# Fitting two helices to the strands of PGRAT_04235

Let's begin with an isoleucine. It sat on a strand of our target, the UPF0145 protein PGRAT_04235, where both helices of a 76-residue minibinder reached it.

The target: MIITTTSTIEGSPIRQYLGIATGEVIIGANVFRDFKASITDLVGGRSGAYEGKLQEARDTAFAEMTQKASGMGANMIVGVDIDYEVIRDGMLMVAVSGTAVIV

The starting binder: ERRFSEEELAFLRRQRRRLLRELPERVRALLEQAASDPGYPPDDRDVVRRIVRFAIRKMIRSYRTLIELIRAALAQ

Backbone model:
Amino acid sequence: MIITTTSTIEGSPIRQYLGIATGEVIIGANVFRDFKASITDLVGGRSGAYEGKLQEARDTAFAEMTQKASGMGANMIVGVDIDYEVIRDGMLMVAVSGTAVIV
Amino acid sequence: ERRFSEEELAFLRRQRRRLLRELPERVRALLEQAASDPGYPPDDRDVVRRIVRFAIRKMIRSYRTLIELIRAALAQ
Repeated sequence: MIITTTSTIEGSPIRQYLGIATGEVIIGANVFRDFKASITDLVGGRSGAYEGKLQEARDTAFAEMTQKASGMGANMIVGVDIDYEVIRDGMLMVAVSGTAVIV
Repeated sequence: ERRFSEEELAFLRRQRRRLLRELPERVRALLEQAASDPGYPPDDRDVVRRIVRFAIRKMIRSYRTLIELIRAALAQ
């Protein structure tokens, strides 16, 4: 499964649009506090462990989206976009969406 | 500026209907994830309202992006 934020990949013209695929993850209070601290400390150092936890959450959301797209018969997902939303103090939602296609 | 064909419009309408049909299940799944967090009460009305609002906003944005992608393909 090829995933891109662009509308197309050169040399791989889209043959069919299948539909929208999404993935969502709620990040709990402990991870949320680490995420906020990381944003405020952009000039200083960064914790590799924190970045790993955030990456794991994004990977989970992407896996969900990819599983749905595969269920549609897709071989590529285009127009991929990631959204973050603070649901409440101590909760962060990560959502990813894209358009499942056949190239 | 090229208009969508009848086939393209039918596809877009089917995707809109599918998104609306799936929305309650997506909201339920998010609420279950929130409920599994030991640090937070998932049945707080503010939490529920924010999850619903975010799910709706993401659905609308996803549909808008689909329209834009197909429109861009038509422009070529």

That residue was target I20. Elsewhere, the target's strands offered hydrophobic surface at I26, I87, M91 and M93, and an acidic row of D81, D83 and E85. Every structure and binding effect I'll describe was computed, not measured. In each round, a script made substitutions in the current lead, the best binder so far.

## Round 1: R18K, A34E and I70V

On helix 1, R18 hydrogen-bonded to the backbone of target I20, and A34 touched target M91. On helix 2, I70 met target Y17. The prediction classed this mutant as strongly affinity-reducing.

K18 only grazed the target, and V70 lost steady contact. E34 formed a salt bridge with target R88, but binder D44 lost its own, so the new pairing probably offered little compensation.

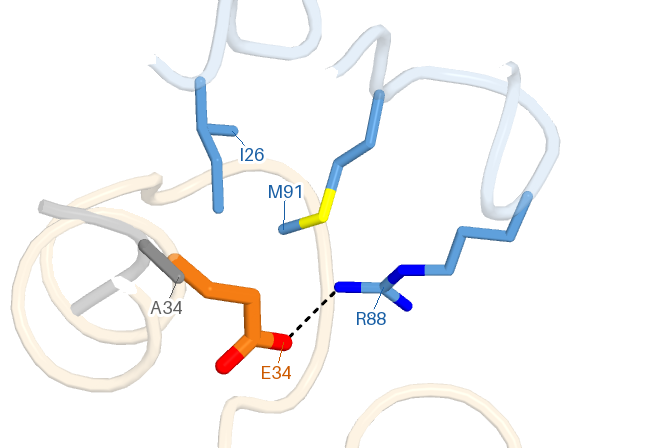
A34E beside target I26, R88 and M91, with the old side chain gray, the new one orange and target residues blue. Each close-up shows one of several predicted models, with close polar atoms joined by dashes; the discussion ignores those that don't recur across predictions.

## Round 2: R26N, R57I and L66Y

Binder R26 and R57 paired with target E24 and E85, respectively, while L66 lay against target I20 and T99. My read of the prediction: probably a large loss in affinity.

Y66 added target G19, but both salt bridges vanished. Leaving those glutamates without their partners may have been costly.

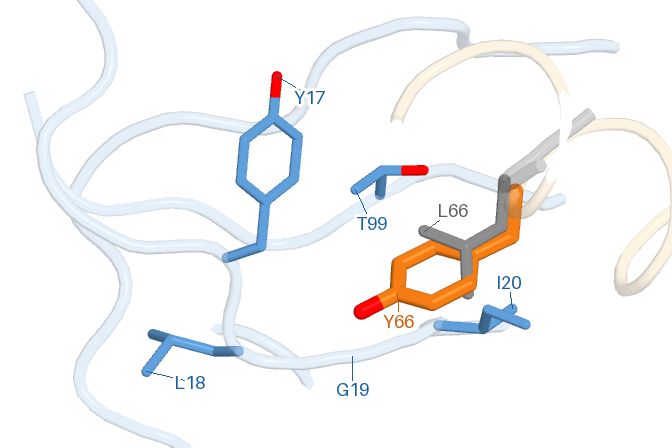
L66Y near target G19, I20 and T99.

## Round 3: Q33I and Y63F

Binder Q33 hydrogen-bonded to the backbone of target I26, and Y63 brushed target I20. Predicted binding deteriorated after these substitutions.

F63 still brushed its neighbor, and I33 touched target I26. Isoleucine's side chain cannot hydrogen-bond, however, which plausibly explained the loss.

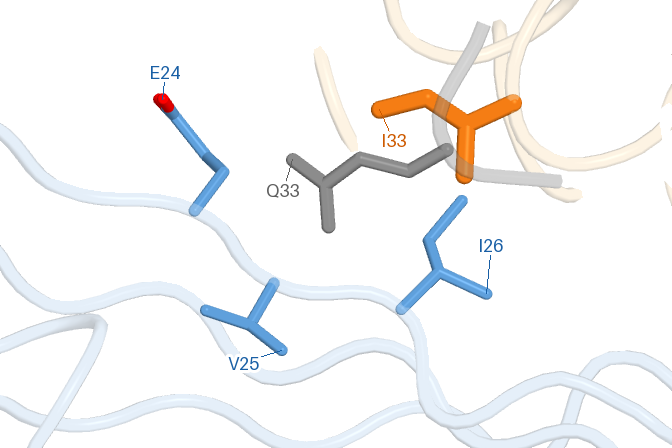
Q33I alongside target E24, V25 and I26.

## Round 4: Q33F and T65Y

The same glutamine changed, now with T65, which skimmed target G79 from helix 2. With both rings installed, the binder was expected to grip far more loosely than the current lead.

No reliable pose emerged, so contacts couldn't tell us why.

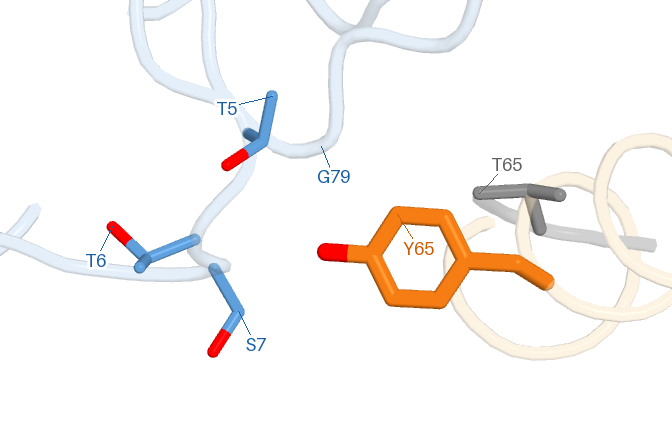
T65Y with target T5, T6, S7 and G79.

## Round 5: F11V and L69F

Binder F11 rested on target Y17 and L18, and L69 on target S7 and T99. This mutant's computed classification was sharply affinity-reducing.

F69 reached additional target residues, Y17, V78 and G79, but V11 hardly reached its partners. I suspect valine was too short, though the added bulk at 69 could also have hurt.

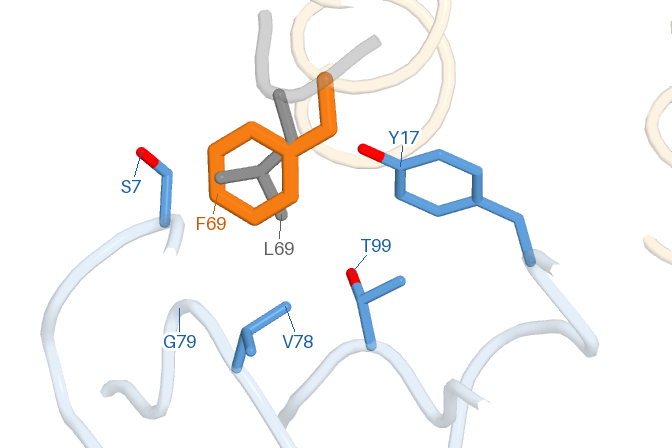
L69F among target S7, Y17, V78, G79 and T99.

## Round 6: V47P and S62E

On helix 2, V47 touched target I87 and R88, while S62 touched target I20 and hydrogen-bonded to target S97. My reading of the model: very likely much weaker affinity.

The binder couldn't be placed with confidence. Proline may have disturbed the helix, or glutamate may have forced a charge into tight quarters. The starting design remained the current lead.

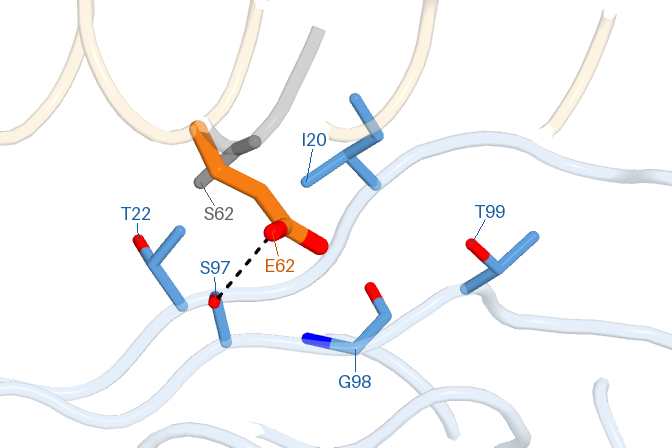
S62E near target I20, T22, S97 and T99.

## Round 7: T65R and L69I

Late in helix 2, T65 lightly contacted target G79, and L69 met target S7 and T99. Modelled binding improved, and this became the current lead.

R65 hydrogen-bonded to the backbone of target T5, while I69 settled against target S7, Y17 and V78. Arginine's reach to that loop may have helped, but neither substitution was tested alone.

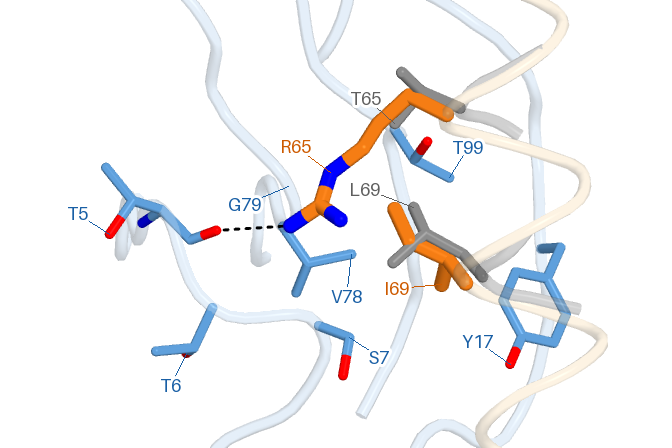
L69I and T65R with target T5, S7, Y17 and V78.

## Round 8: Y40R and R61K

Y40, in the binder's loop, leaned on target M91, and R61 paired with target D81 and D83. Once these were changed, the predicted grip about matched the current lead's, and neither substitution was kept.

K61 preserved both salt bridges. R40 sat near the like charge of target R88, a repulsion that a flexible loop could perhaps tolerate.

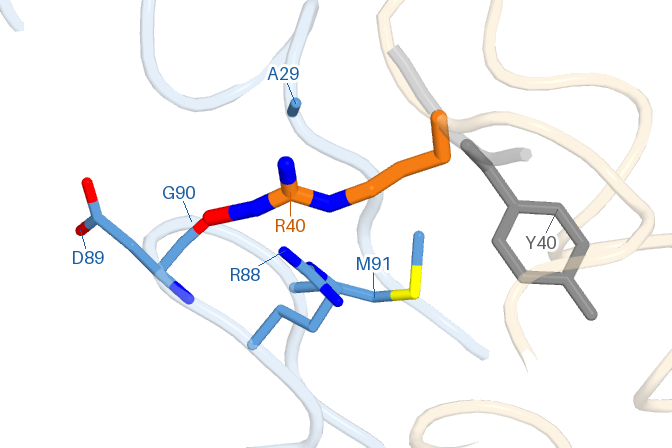
Y40R beside target A29, R88 and M91.

## Round 9: L19I and L30E

On helix 1, L19 contacted target I20, and L30 contacted target E24 and I26. The prediction marked this mutant as severely affinity-reducing.

Its pose was uncertain, so I can only speculate that a glutamate fitted poorly between an acid and a hydrophobic side chain.

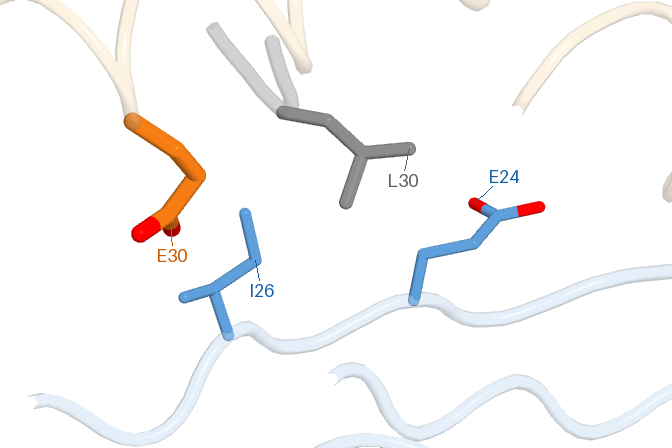
L30E near target E24 and I26, with the variant laid onto the earlier design's pose.

## Round 10: R18A and R61K

Binder R18 bonded to the backbone of target I20, and R61 bridged target D81 and D83. My take on the calculation: probably no real difference in affinity. The current lead stayed.

K61 again held both bridges. A18 made no steady contact, suggesting that the backbone bond was dispensable.

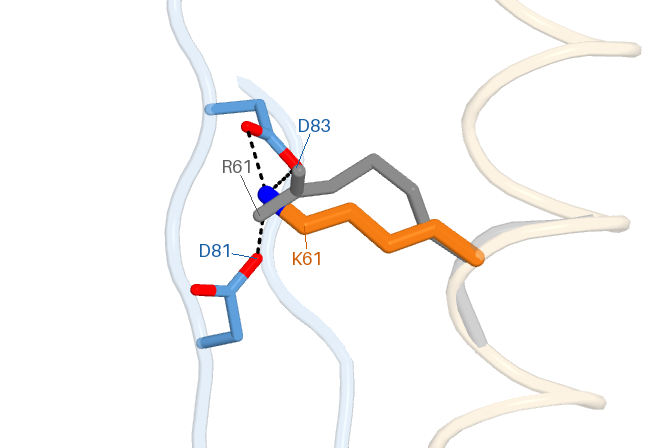
R61K facing target D81 and D83.

## Round 11: Q15T and S62A

Q15, on helix 1, touched target G19, while S62 touched target I20 and bonded to target S97. Computed binding strengthened, and both substitutions were carried forward.

T15 and A62 both pressed against target I20, although the hydrogen bonds from binder positions 18 and 62 disappeared. Compact, less polar side chains may simply have suited that isoleucine better.

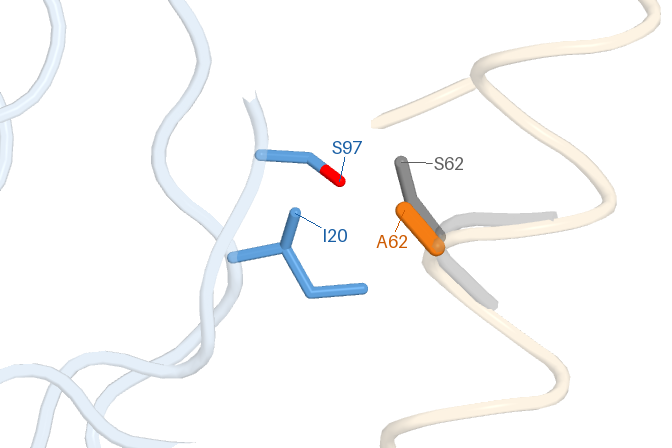
S62A beside target I20 and S97.

## Round 12: Y40F and I69L

Binder Y40 now touched target A29 and M91, and I69 touched target S7, Y17 and V78. With these substitutions, the binder was expected to hold about as tightly as the current lead, which stayed in place.

F40 retained target M91, and L69 traded target Y17 for G79. Similar side chains apparently did similar work.

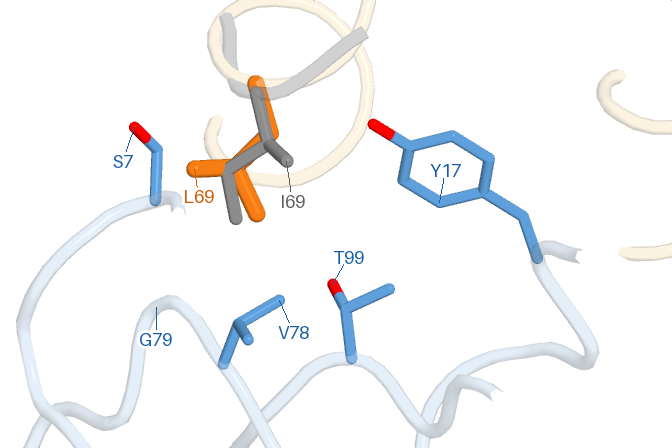
I69L among target S7, Y17, V78 and G79.

## Round 13: L19Y, K58F and I70F

Binder L19 and I70 touched target I20 and Y17, respectively. K58, midway along helix 2, paired with target D81 and D83 and hydrogen-bonded to the target's D81 backbone and S97. The computed verdict was strongly affinity-reducing.

All three rings found contacts, but F58 could make none of lysine's polar bonds. That seemed the likeliest cause, although binder A62 also lost touch with target I20.

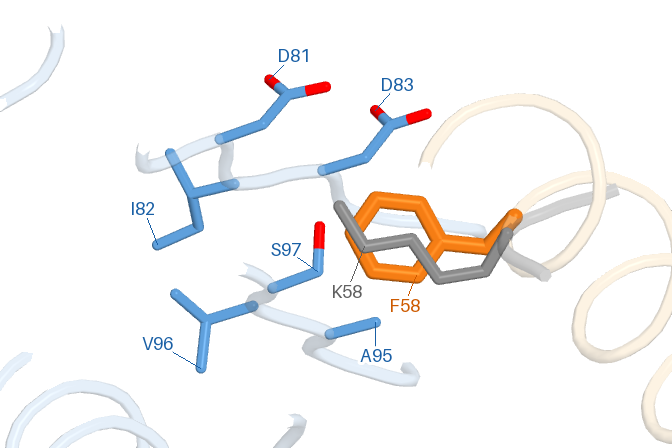
K58F with target D81, D83, A95, V96 and S97.

## Round 14: L30V, D37Q and I70K

Binder L30 lay against target E24, I26 and M93. D37, in the loop, touched target G28 and A29, bonding to the latter's backbone, and I70 met target Y17. My read of this prediction: probably a gain in affinity. All three entered the current lead.

V30 and K70 kept the same partners, Q37 only skimmed the target, and binder R26 came near the like charge of target K68. These contacts didn't explain the gain.

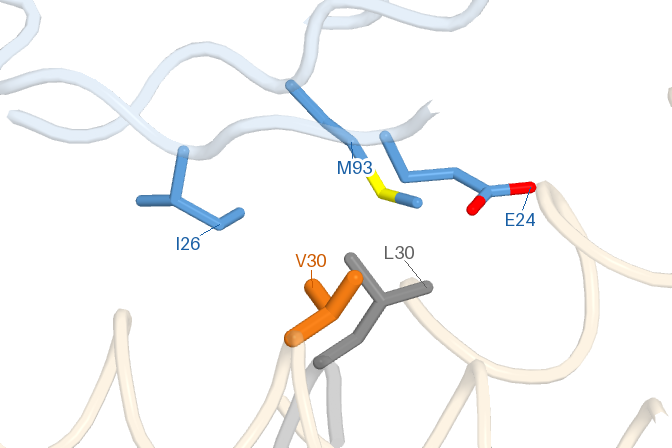
L30V against target E24, I26 and M93.

## Round 15: V47I and F54V

Binder V47 touched target I87 and R88, while F54 spread from helix 2 across target D83, Y84, E85, M93 and A95. Predicted binding deteriorated greatly, and the pair was dropped.

I47 shifted to target R88 and M91, V54 reached only target E85, I87 and M93, and binder R65 lost its backbone bond. Valine probably couldn't replace the ring's broad coverage.

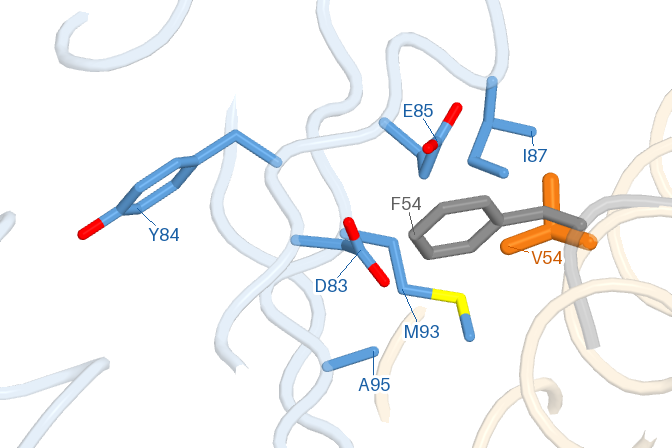
F54V over target D83, Y84, E85, I87, M93 and A95.

## Round 16: R61K and K70I

Binder R61 now paired with target D83 alone, and K70 rested on target Y17. After both substitutions, the modelled grip was about as tight as the current lead's, and neither was kept.

K61 bridged target D81 and D83, and I70 retained target Y17. Presumably either base served at 61, and either carbon chain at 70.

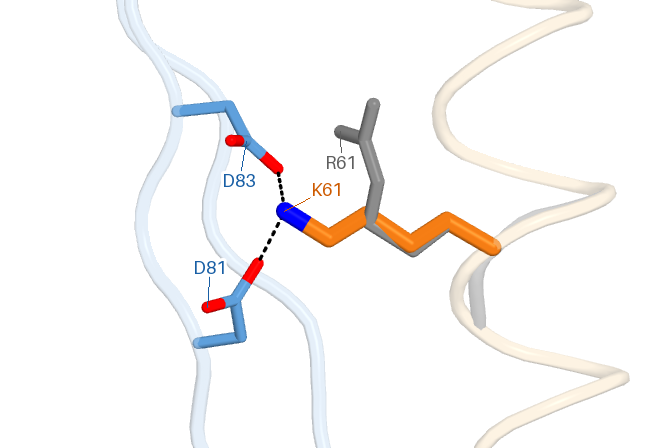
R61K next to target D81 and D83.

## What the target asked of a binder

The overall best design came from round 14 and carried Q15T, L30V, D37Q, S62A, T65R, L69I and I70K. It was predicted to bind far better than the start, with a confidently modelled interface.

Its sequence: ERRFSEEELAFLRRTRRRLLRELPERVRAVLEQAASQPGYPPDDRDVVRRIVRFAIRKMIRAYRRLIEIKRAALAQ

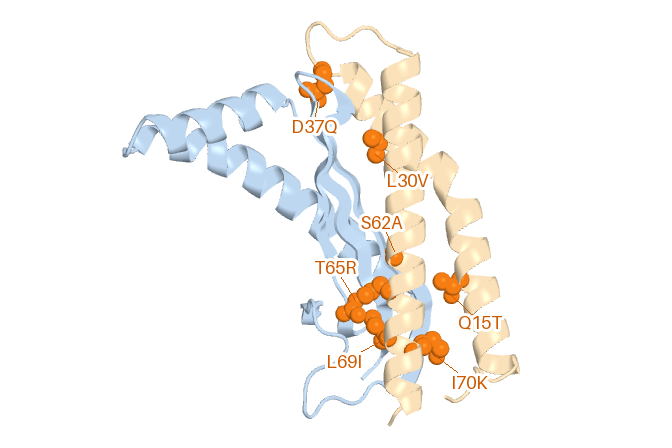
The final complex, with the target pale blue, the binder pale orange and side chains that differ from the start as orange spheres.

So what should you take home? Because substitutions always came in groups, these lessons are inferences. The predictions favored positive charges facing the target's acids: binder R26 at target E24, and R57, K58 and either arginine or lysine at 61 along the acidic row. They favored broad rings at binder F11 and F54, and side chains able to hydrogen-bond to target backbone at Q33 and R65.

Around target I20, they favored compact binder residues, T15 and A62, alongside L19 and L66. Modest hydrophobic side chains suited binder positions 30, 47 and 69, while position 40 was more forgiving.

They argued against combinations that shrank those rings, stripped those charges, put glutamate at binder 30 or 62, or put proline in helix 2. Every variant that introduced a ring at a nonaromatic position also fared much worse, even when it touched more of the target.